# Engineering a nanobody against a bacterial single-stranded DNA-binding protein

The target is a bacterial single-stranded DNA-binding protein, which protects exposed DNA during replication and repair. The site lies mostly on β-strands and mixes hydrophobic, polar and charged side chains.

Target sequence: MYINKAMVYGNLTRDPEMKALPSGQQVTSFSLATNRVWKDKSGAKQESVDYHNIVMFAKLAELAAQYLKKGSAVFIEGRMQTRSWDDPTGKKYRTEIIADTMQFGPRASGATASGGYTQATSSKGSAVPAHEPLETIEYPEEDINPDDIPF

Starting nanobody (VHH): EVQLVESGGGLVQPGGSLRLSCAASRFLSDFYFMYWVRQAPGKGLEWVSEIEQDGGSTKYPDSVKGRFTISRDNAKNTLYLQMNSLRPEDTAVYYCAAFDIVRPGEDVSFKDYRGQGTLVTVSS

The two are predicted to dock like this:
């Protein structure tokens, strides 16, 4: 048995890029930023950011392009794929995450301007879920068979 | 630099068969999709088949479904289009194409590569 799984939760660095092929096949790609914070041996706070190249196809691609934008929070689960090629400066590598599931993160209440939006209680803020797609996005049946997709 | 070179075109009678080949300068599995498109005289491009990166999924428009079959041989870096039961309306220049995503710096760029084409003429 082999395992190739990646799970990342973070924020888009730019609006997603989407393209439709002549067949109508849809492809969406974006970069997802994840932060890491820790204290070093001296107790000083340290911080770094890692960027993840996300690629998705078909229905997931359509939904990502429709609902995500720069700064959106999203959970992505998929497989890693490292590609290589030669160019004049030498052999190059790129690792991407090919998504098989996507869950939208909490939607900022940015339809009303600033973070001062929290008028209601937290329980009443749960009425916000009616406006946030916190659902698990399943594979569409279009051209994708989940049984054929590797982990 | 990616190169795609088609071959196998020619003159064939209605009802006949041809197999087109497309030699690639990179591994076929390096492309997210490969596909064939055609351009009939005086018309725009029409896609006629598509195959995914791992070879597991193929697609065809109704105009060729059941007659055309896309396949590939990763060991030879060659994509194929088997065309059966050819009709005069299948007359076109057929192009092999590949889709990839490249990331110059931090930007995303979608790339479509296309060969020079091979002519198929279906005529009595």
């Amino acid at each position: 048995m082999y395992i190739n799984k990646a799970m990342v939760y973070g924020n888009l660095t730019r609006d997603p890029e989407m393209k439709a092929l002549p067949s109508g096949q849809q492809v969406t790609s974006f970069s997802l930023a994840t932060n890491r914070v820790w204290k070093d041996k001296s107790g000083a706070k340290q911080e770094s950011v890692d960027y993840h190249n996300i690629v998705m196809f078909a229905k997931l691609a359509e939904l990502a392009a429709q609902y995500l934008k720069k700064g959106s929070a999203v959970f992505i689960e998929g497989r890693m794929q490292t590609r290589s090629w030669d160019d004049p400066t030498g052999k190059k590598y790129r690792t991407e995450i090919i998504a098989d599931t996507m869950q939208f993160g909490p939607r900022a209440s940015g339809a009303t301007a600033s973070g001062g939006y929290t008028q209601a209680t937290s329980s009443k803020g749960s009425a916000v879920p009616a406006h946030e797609p916190l659902e698990t996005i399943e594979y569409p049946e279009e051209d994708i068979n989940p049984d054929d997709i590797p982990f | 630099e990616v190169q795609l070179v088609e071959s196998g075109g020619g003159l064939v009678q209605p009802g006949g068969s041809l197999r087109l080949s497309c030699a690639a300068s990179r591994f076929l599995s390096d492309f997210y999709f490969m596909y064939w498109v055609r351009q009939a005289p005086g018309k725009g491009l029409e896609w006629v088949s598509e195959i995914e990166q791992d070879g597991g999924s193929t697609k065809y428009p109704d105009s060729v479904k059941g007659r055309f079959t896309i396949s590939r041989d990763n060991a030879k870096n060659t994509l194929y289009l088997q065309m059966n039961s050819l009709r005069p309306e299948d007359t076109a220049v057929y192009y092999c194409a590949a889709f990839d995503i490249v990331r110059p710096g931090e930007d995303v760029s979608f790339k479509d590569y296309r060969g020079q084409g091979t002519l198929v003429t279906v005529s009595s």

Numbering is sequential along each chain and follows no antibody scheme. All structures are models, and all effects on binding are predicted from them rather than measured. Each round mutates the best design so far, and its mutations carry forward only if the result ranks better.

## Round 1: Y32N + E50Q

Binder Y32, in CDR1, rests against target V55, F57, R83 and I98 and hydrogen-bonds to E96. Binder E50, in CDR2, hydrogen-bonds to target S23. The double mutant ranks far worse.

N32 keeps the E96 bond, and Q50 bonds to target S23 and Q25. Lost aromatic packing is the likeliest cost, although the mutations are not separated.

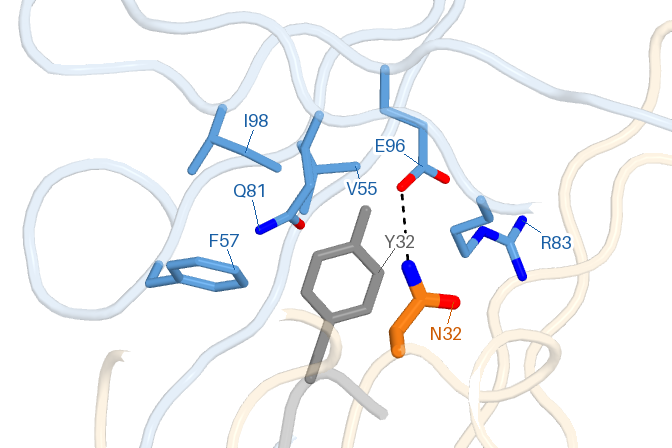
Y32N near target V55, F57, E96 and I98, with the old side chain gray, the new one orange and target residues blue. Only one of the repeated predictions is pictured each time, with dashes for its possible hydrogen bonds; some don't hold up in repeat predictions, and the text doesn't count them.

## Round 2: E106D

Binder E106, in CDR3, only grazes target R14. Shortening it leaves the prediction essentially unchanged, and the starting design stays. D106 has the same charge and the same marginal contact, which probably explains the tie.

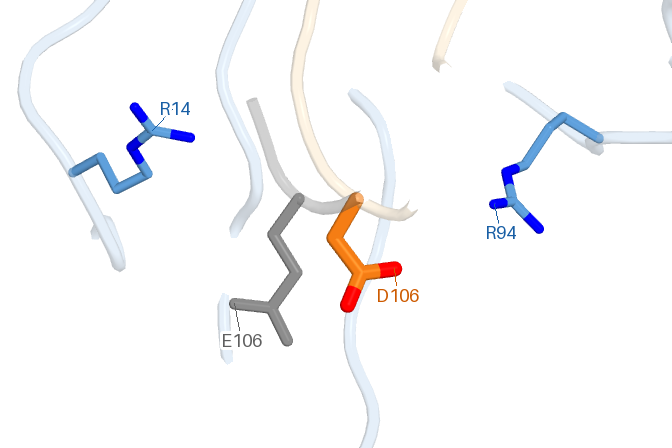
E106D beside target R14 and R94.

## Round 3: E50T + V108H

Binder E50 hydrogen-bonds to target S23, while binder V108 lies against target E17. This pair comes out behind in the prediction.

T50 scarcely reaches S23, and H108 makes a backbone hydrogen bond to E17 in place of packing. Binder R103 also loses contacts with target S29, N53 and R94, so the cost may be spread over several positions.

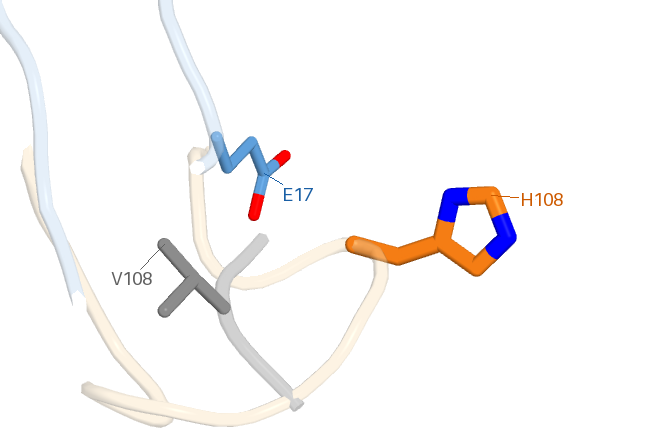
V108H beside target E17, with the old binder laid onto the new pose.

## Round 4: R103W + E106D

Binder R103 contacts target S29, N53 and R94 and forms a salt bridge with E96; binder E106 skims target R14. The mutant outperforms the starting design in silico and becomes the best design so far.

W103 packs against target S29, F30, N53 and R94 and hydrogen-bonds to E96, while D106 makes no lasting contact. Because E106D alone is neutral, tryptophan probably earns the credit: its indole offers a broad surface while retaining a hydrogen-bond donor.

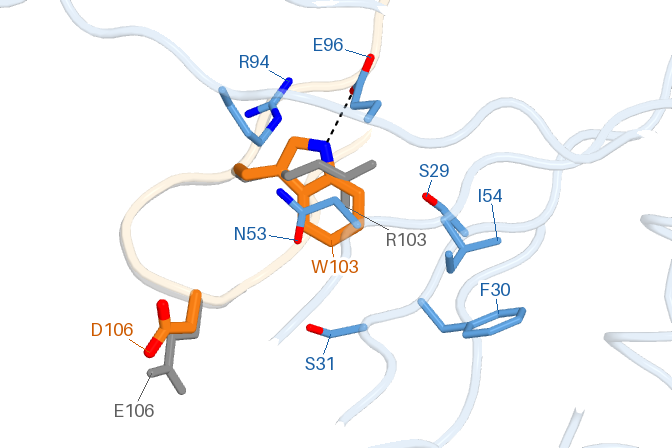
R103W + E106D with target S29, F30, N53, R94 and E96.

## Round 5: Y32A + D106P

Binder Y32 now covers target V55, F57, R83, E96 and I98 and hydrogen-bonds to Q81 and E96. Binder D106 has no stable partner. The modelled interaction gets much weaker.

A32 merely brushes target R83, and P106 brushes target R14 and S31. Removing the ring probably empties a hydrophobic patch, and proline may also constrain CDR3.

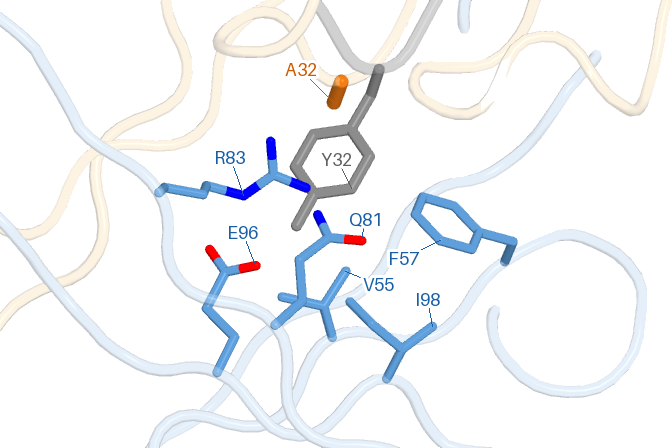
Y32A with target V55, F57, R83 and I98.

## Round 6: Q53S + D112Y

Binder Q53 lightly touches target Q81 and R83, and binder D112 forms a salt bridge with target K19. The combination is computed to be unfavorable.

S53 has no persistent contact, while Y112 leans on target P22. That packing may be a poor exchange for the charge pair, though Q53S could contribute.

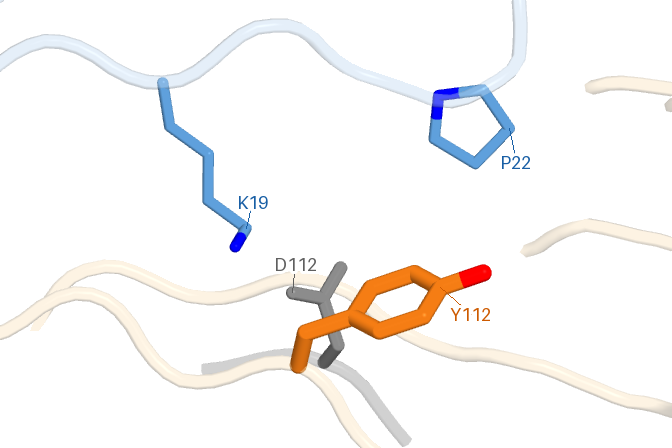
D112Y near target K19 and P22.

## Round 7: E52S + W103N

Binder E52 just reaches target Q25; binder W103 spans target S29, F30, N53 and R94 and bonds to E96. The variant underperforms in silico.

S52 loses touch with the target, and N103 offers only a hydrogen bond to R94. Neighboring CDR3 residues gain contacts, but apparently cannot replace the indole.

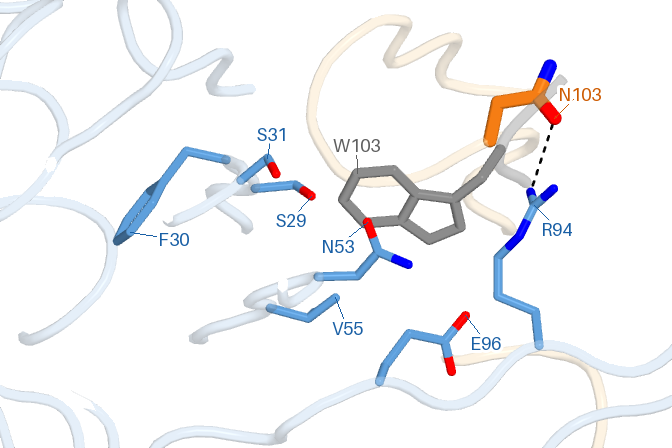
W103N among target S29, F30, N53, R94 and E96.

## Round 8: Y32A

Binder Y32, which sits over target V55, F57 and I98 and bonds to Q81 and E96, now changes alone. The design ranks worse.

A32 retains only a glancing contact with target R83, supporting the value of the tyrosine side chain. The larger drop in round 5 suggests that D106P carries its own cost there.

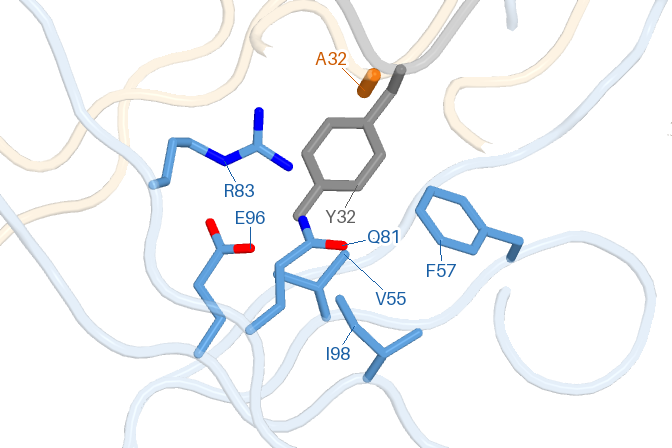
Y32A with target V55, F57, Q81, E96 and I98.

## Round 9: W103Q

Glutamine replaces the binder's indole, which lies along target S29, F30, N53 and R94. The modelled interaction gets weaker.

Q103 hydrogen-bonds to N53 and contacts R94 through packing and a backbone bond, but loses S29, F30 and E96. Polar bonds seem insufficient to make up for the ring's surface.

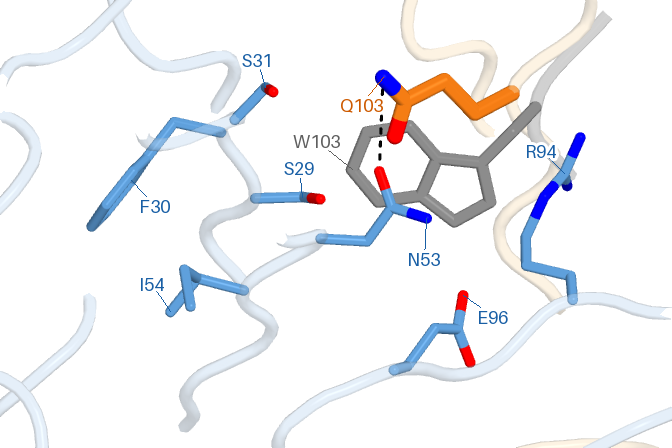
W103Q among target S29, F30, N53, R94 and E96.

## Round 10: F99Y

Binder F99, in CDR3, nestles against target K19, L21 and V27. Adding a hydroxyl is computed to be unfavorable.

Y99 keeps the same partners, while binder F110 loses target V27. The hydroxyl may suit this largely nonpolar spot poorly, but the contacts give no clear explanation.

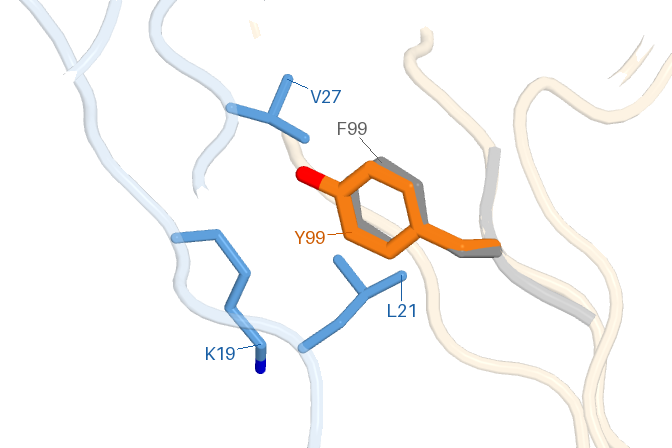
F99Y against target K19, L21 and V27.

## Round 11: Y32P + I101F

Binder Y32 occupies the patch around target F57 and I98. Binder I101 touches target V55 and makes a backbone hydrogen bond to R83. Together, the mutations come out behind in the prediction.

F101 keeps its predecessor's contacts and adds packing against target R83 and E96, but P32 hardly reaches R83. A ring at 101 apparently does not make up for the one removed at 32.

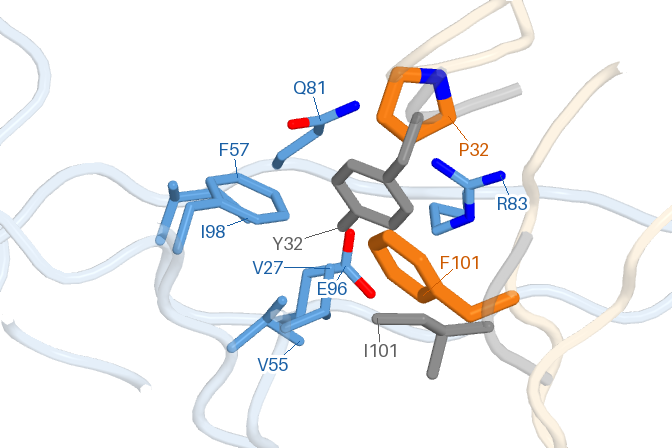
Y32P + I101F with target V55, F57, R83, E96 and I98.

## Round 12: F110W

Binder F110 lies across target E17, M18, K19, V27 and S29. With tryptophan here, the design ranks worse.

W110 meets the same residues, but binder Y32 loses packing against target R83 and E96. The bulkier ring may shift the binder; the local contacts alone do not explain the result.

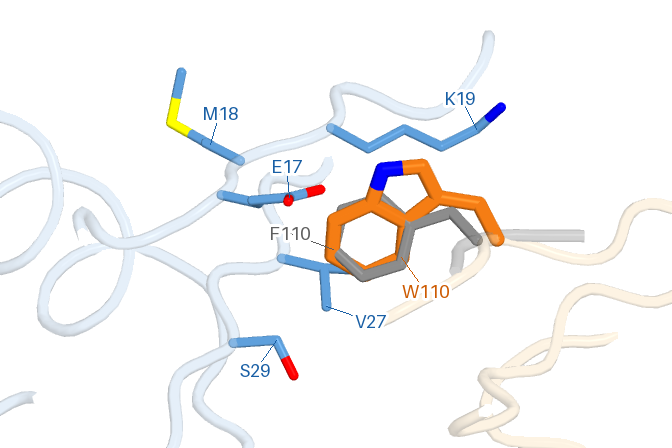
F110W over target E17, M18, K19, V27 and S29.

## Round 13: F99W + V108Q

Binder F99 contacts target K19, L21 and V27, and binder V108 contacts target E17. In silico, the pair underperforms.

W99 keeps its partners, while Q108 moves to target S29 and bonds to its backbone. Binder D112 loses its salt bridge, and binder W103 and F110 lose some packing. Extra bulk at 99 may disturb CDR3, though either mutation could be responsible.

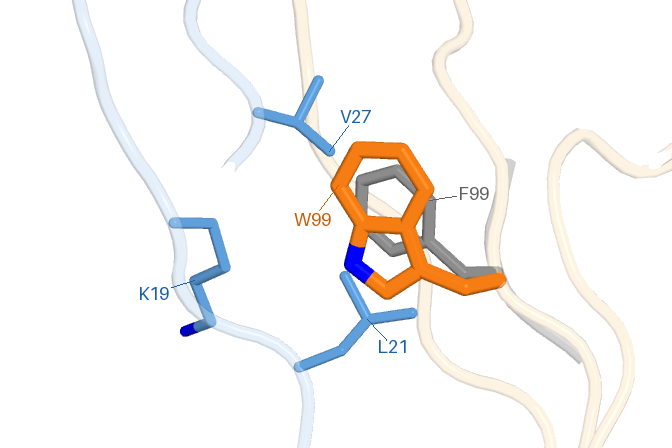
F99W with target K19, L21 and V27, with the old binder laid onto the new pose.

## Round 14: P104D + F110L

Binder P104 has no lasting target contact, while binder F110 covers target E17, M18, K19, V27 and S29. This variant comes out ahead of the round 4 design in the prediction, and both mutations are kept.

L110 packs against E17, M18 and K19 and adds a backbone hydrogen bond to K19. D104 has no stable partner, but binder D106 now engages target T13 and R14 as binder D107 loses its salt bridge to R14. The loop appears to resettle, whether through the smaller leucine, the replaced proline or both.

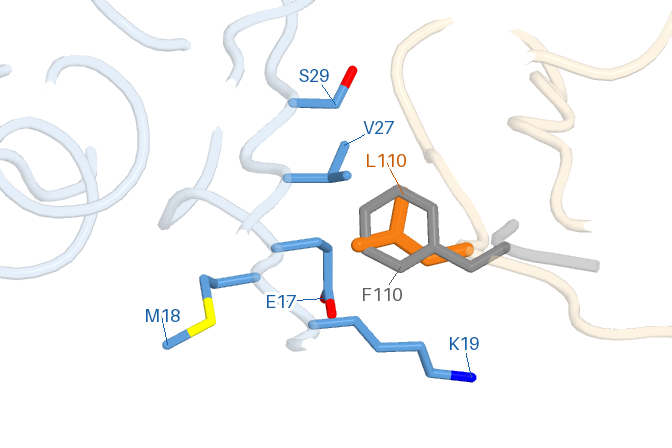
F110L over target E17, M18, K19, V27 and S29.

## Round 15: D30Y

Binder D30, in CDR1, makes only a backbone hydrogen bond to target R83. With tyrosine, the modelled interaction gets stronger, giving a new best design so far.

Y30 hydrogen-bonds to R83 and packs against target R83 and W85, and binder R26 also reaches W85. Aromatic rings pair well with arginine and tryptophan, which plausibly explains the gain.

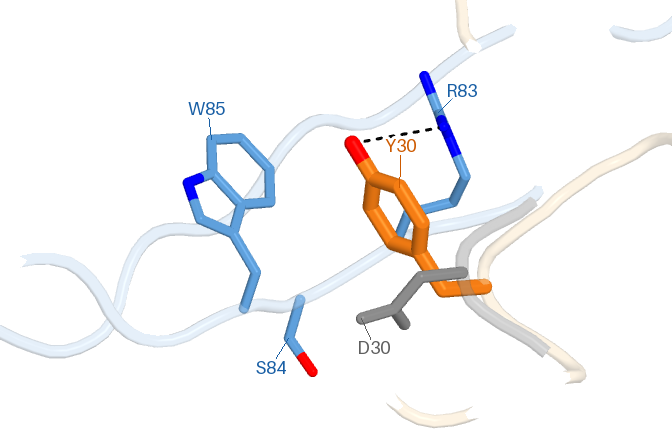
D30Y beside target R83, S84 and W85.

## Round 16: W103F + D112G

Binder W103 now rests on target S29, F30, S31, N53 and R94 and bonds to E96; binder D112 pairs with target K19. The change is computed to be strongly unfavorable.

F103 still packs in the site but loses F30 and S31, and its ring cannot donate a hydrogen bond. G112 gives up the salt bridge. Both losses probably matter, in unknown proportions.

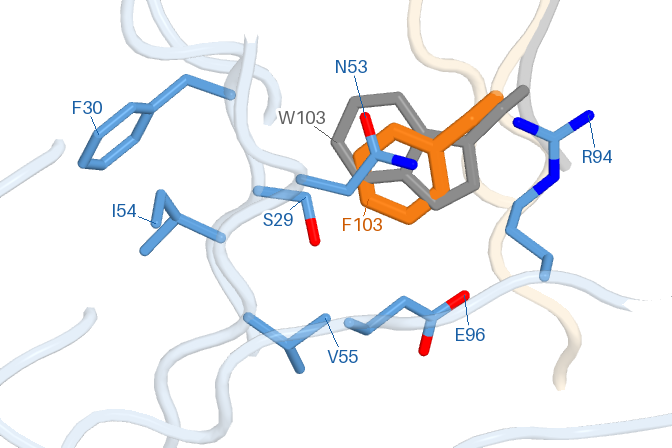
W103F among target S29, N53, V55, R94 and E96.

## Round 17: I101D + W103A

Binder I101 meets target V55 and R83, and binder W103 fills the area around target N53, R94 and E96. The mutant falls far behind in the prediction.

D101 forms salt bridges with R83 and R94 but sits near the like-charged E96. A103 only skims target W85 and R94. Lost packing and charge repulsion probably outweigh the new ion pairs.

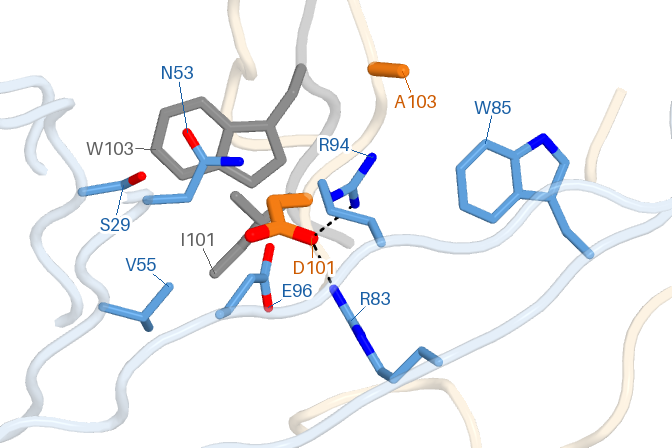
I101D + W103A with target N53, V55, R83, R94 and E96.

## Round 18: Y32L

Binder Y32 presses against target F57, R83, E96 and I98 and hydrogen-bonds to E96. The leucine variant ranks far worse.

L32 retains only F57, and binder Y30 loses its hydrogen bond to R83. Hydrophobicity alone seems inadequate without tyrosine's reach, flat ring and hydroxyl.

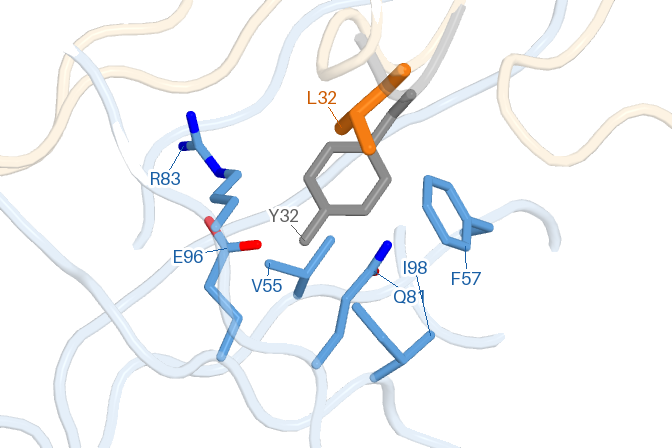
Y32L with target F57, R83, E96 and I98.

## The final design: D30Y + R103W + P104D + E106D + F110L

The round 15 design is the best overall. It ranks far better than the start, and its interface is predicted with confidence.

Final sequence: EVQLVESGGGLVQPGGSLRLSCAASRFLSYFYFMYWVRQAPGKGLEWVSEIEQDGGSTKYPDSVKGRFTISRDNAKNTLYLQMNSLRPEDTAVYYCAAFDIVWDGDDVSLKDYRGQGTLVTVSS

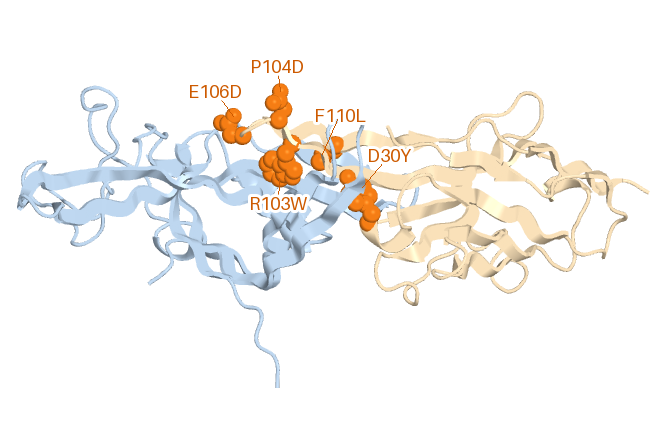
The final complex, with the target pale blue, the binder pale orange and side chains that differ from the start as orange spheres.

## What this target wants from a binder

The predictions favor aromatic side chains that both pack and hydrogen-bond at three binder positions: Y30 against target R83 and W85, Y32 against target F57, E96 and I98, and W103 between target S29, N53, R94 and E96. Every variant that replaces Y32 or W103 ranks worse.

Elsewhere, the models prefer moderate hydrophobic bulk. Binder position 99 does best as phenylalanine against target L21 and V27, and position 110 as leucine along target E17 to K19, although leucine is tested only alongside D104. The predictions also favor keeping binder I101 on target V55, binder E50 bonded to target S23 and binder D112 paired with target K19, with the caveat that this evidence comes from double mutants.

They argue against enlarging the rings at 99 and 110, and against trading broad packing for small polar or charged side chains, even when these form new hydrogen bonds or salt bridges.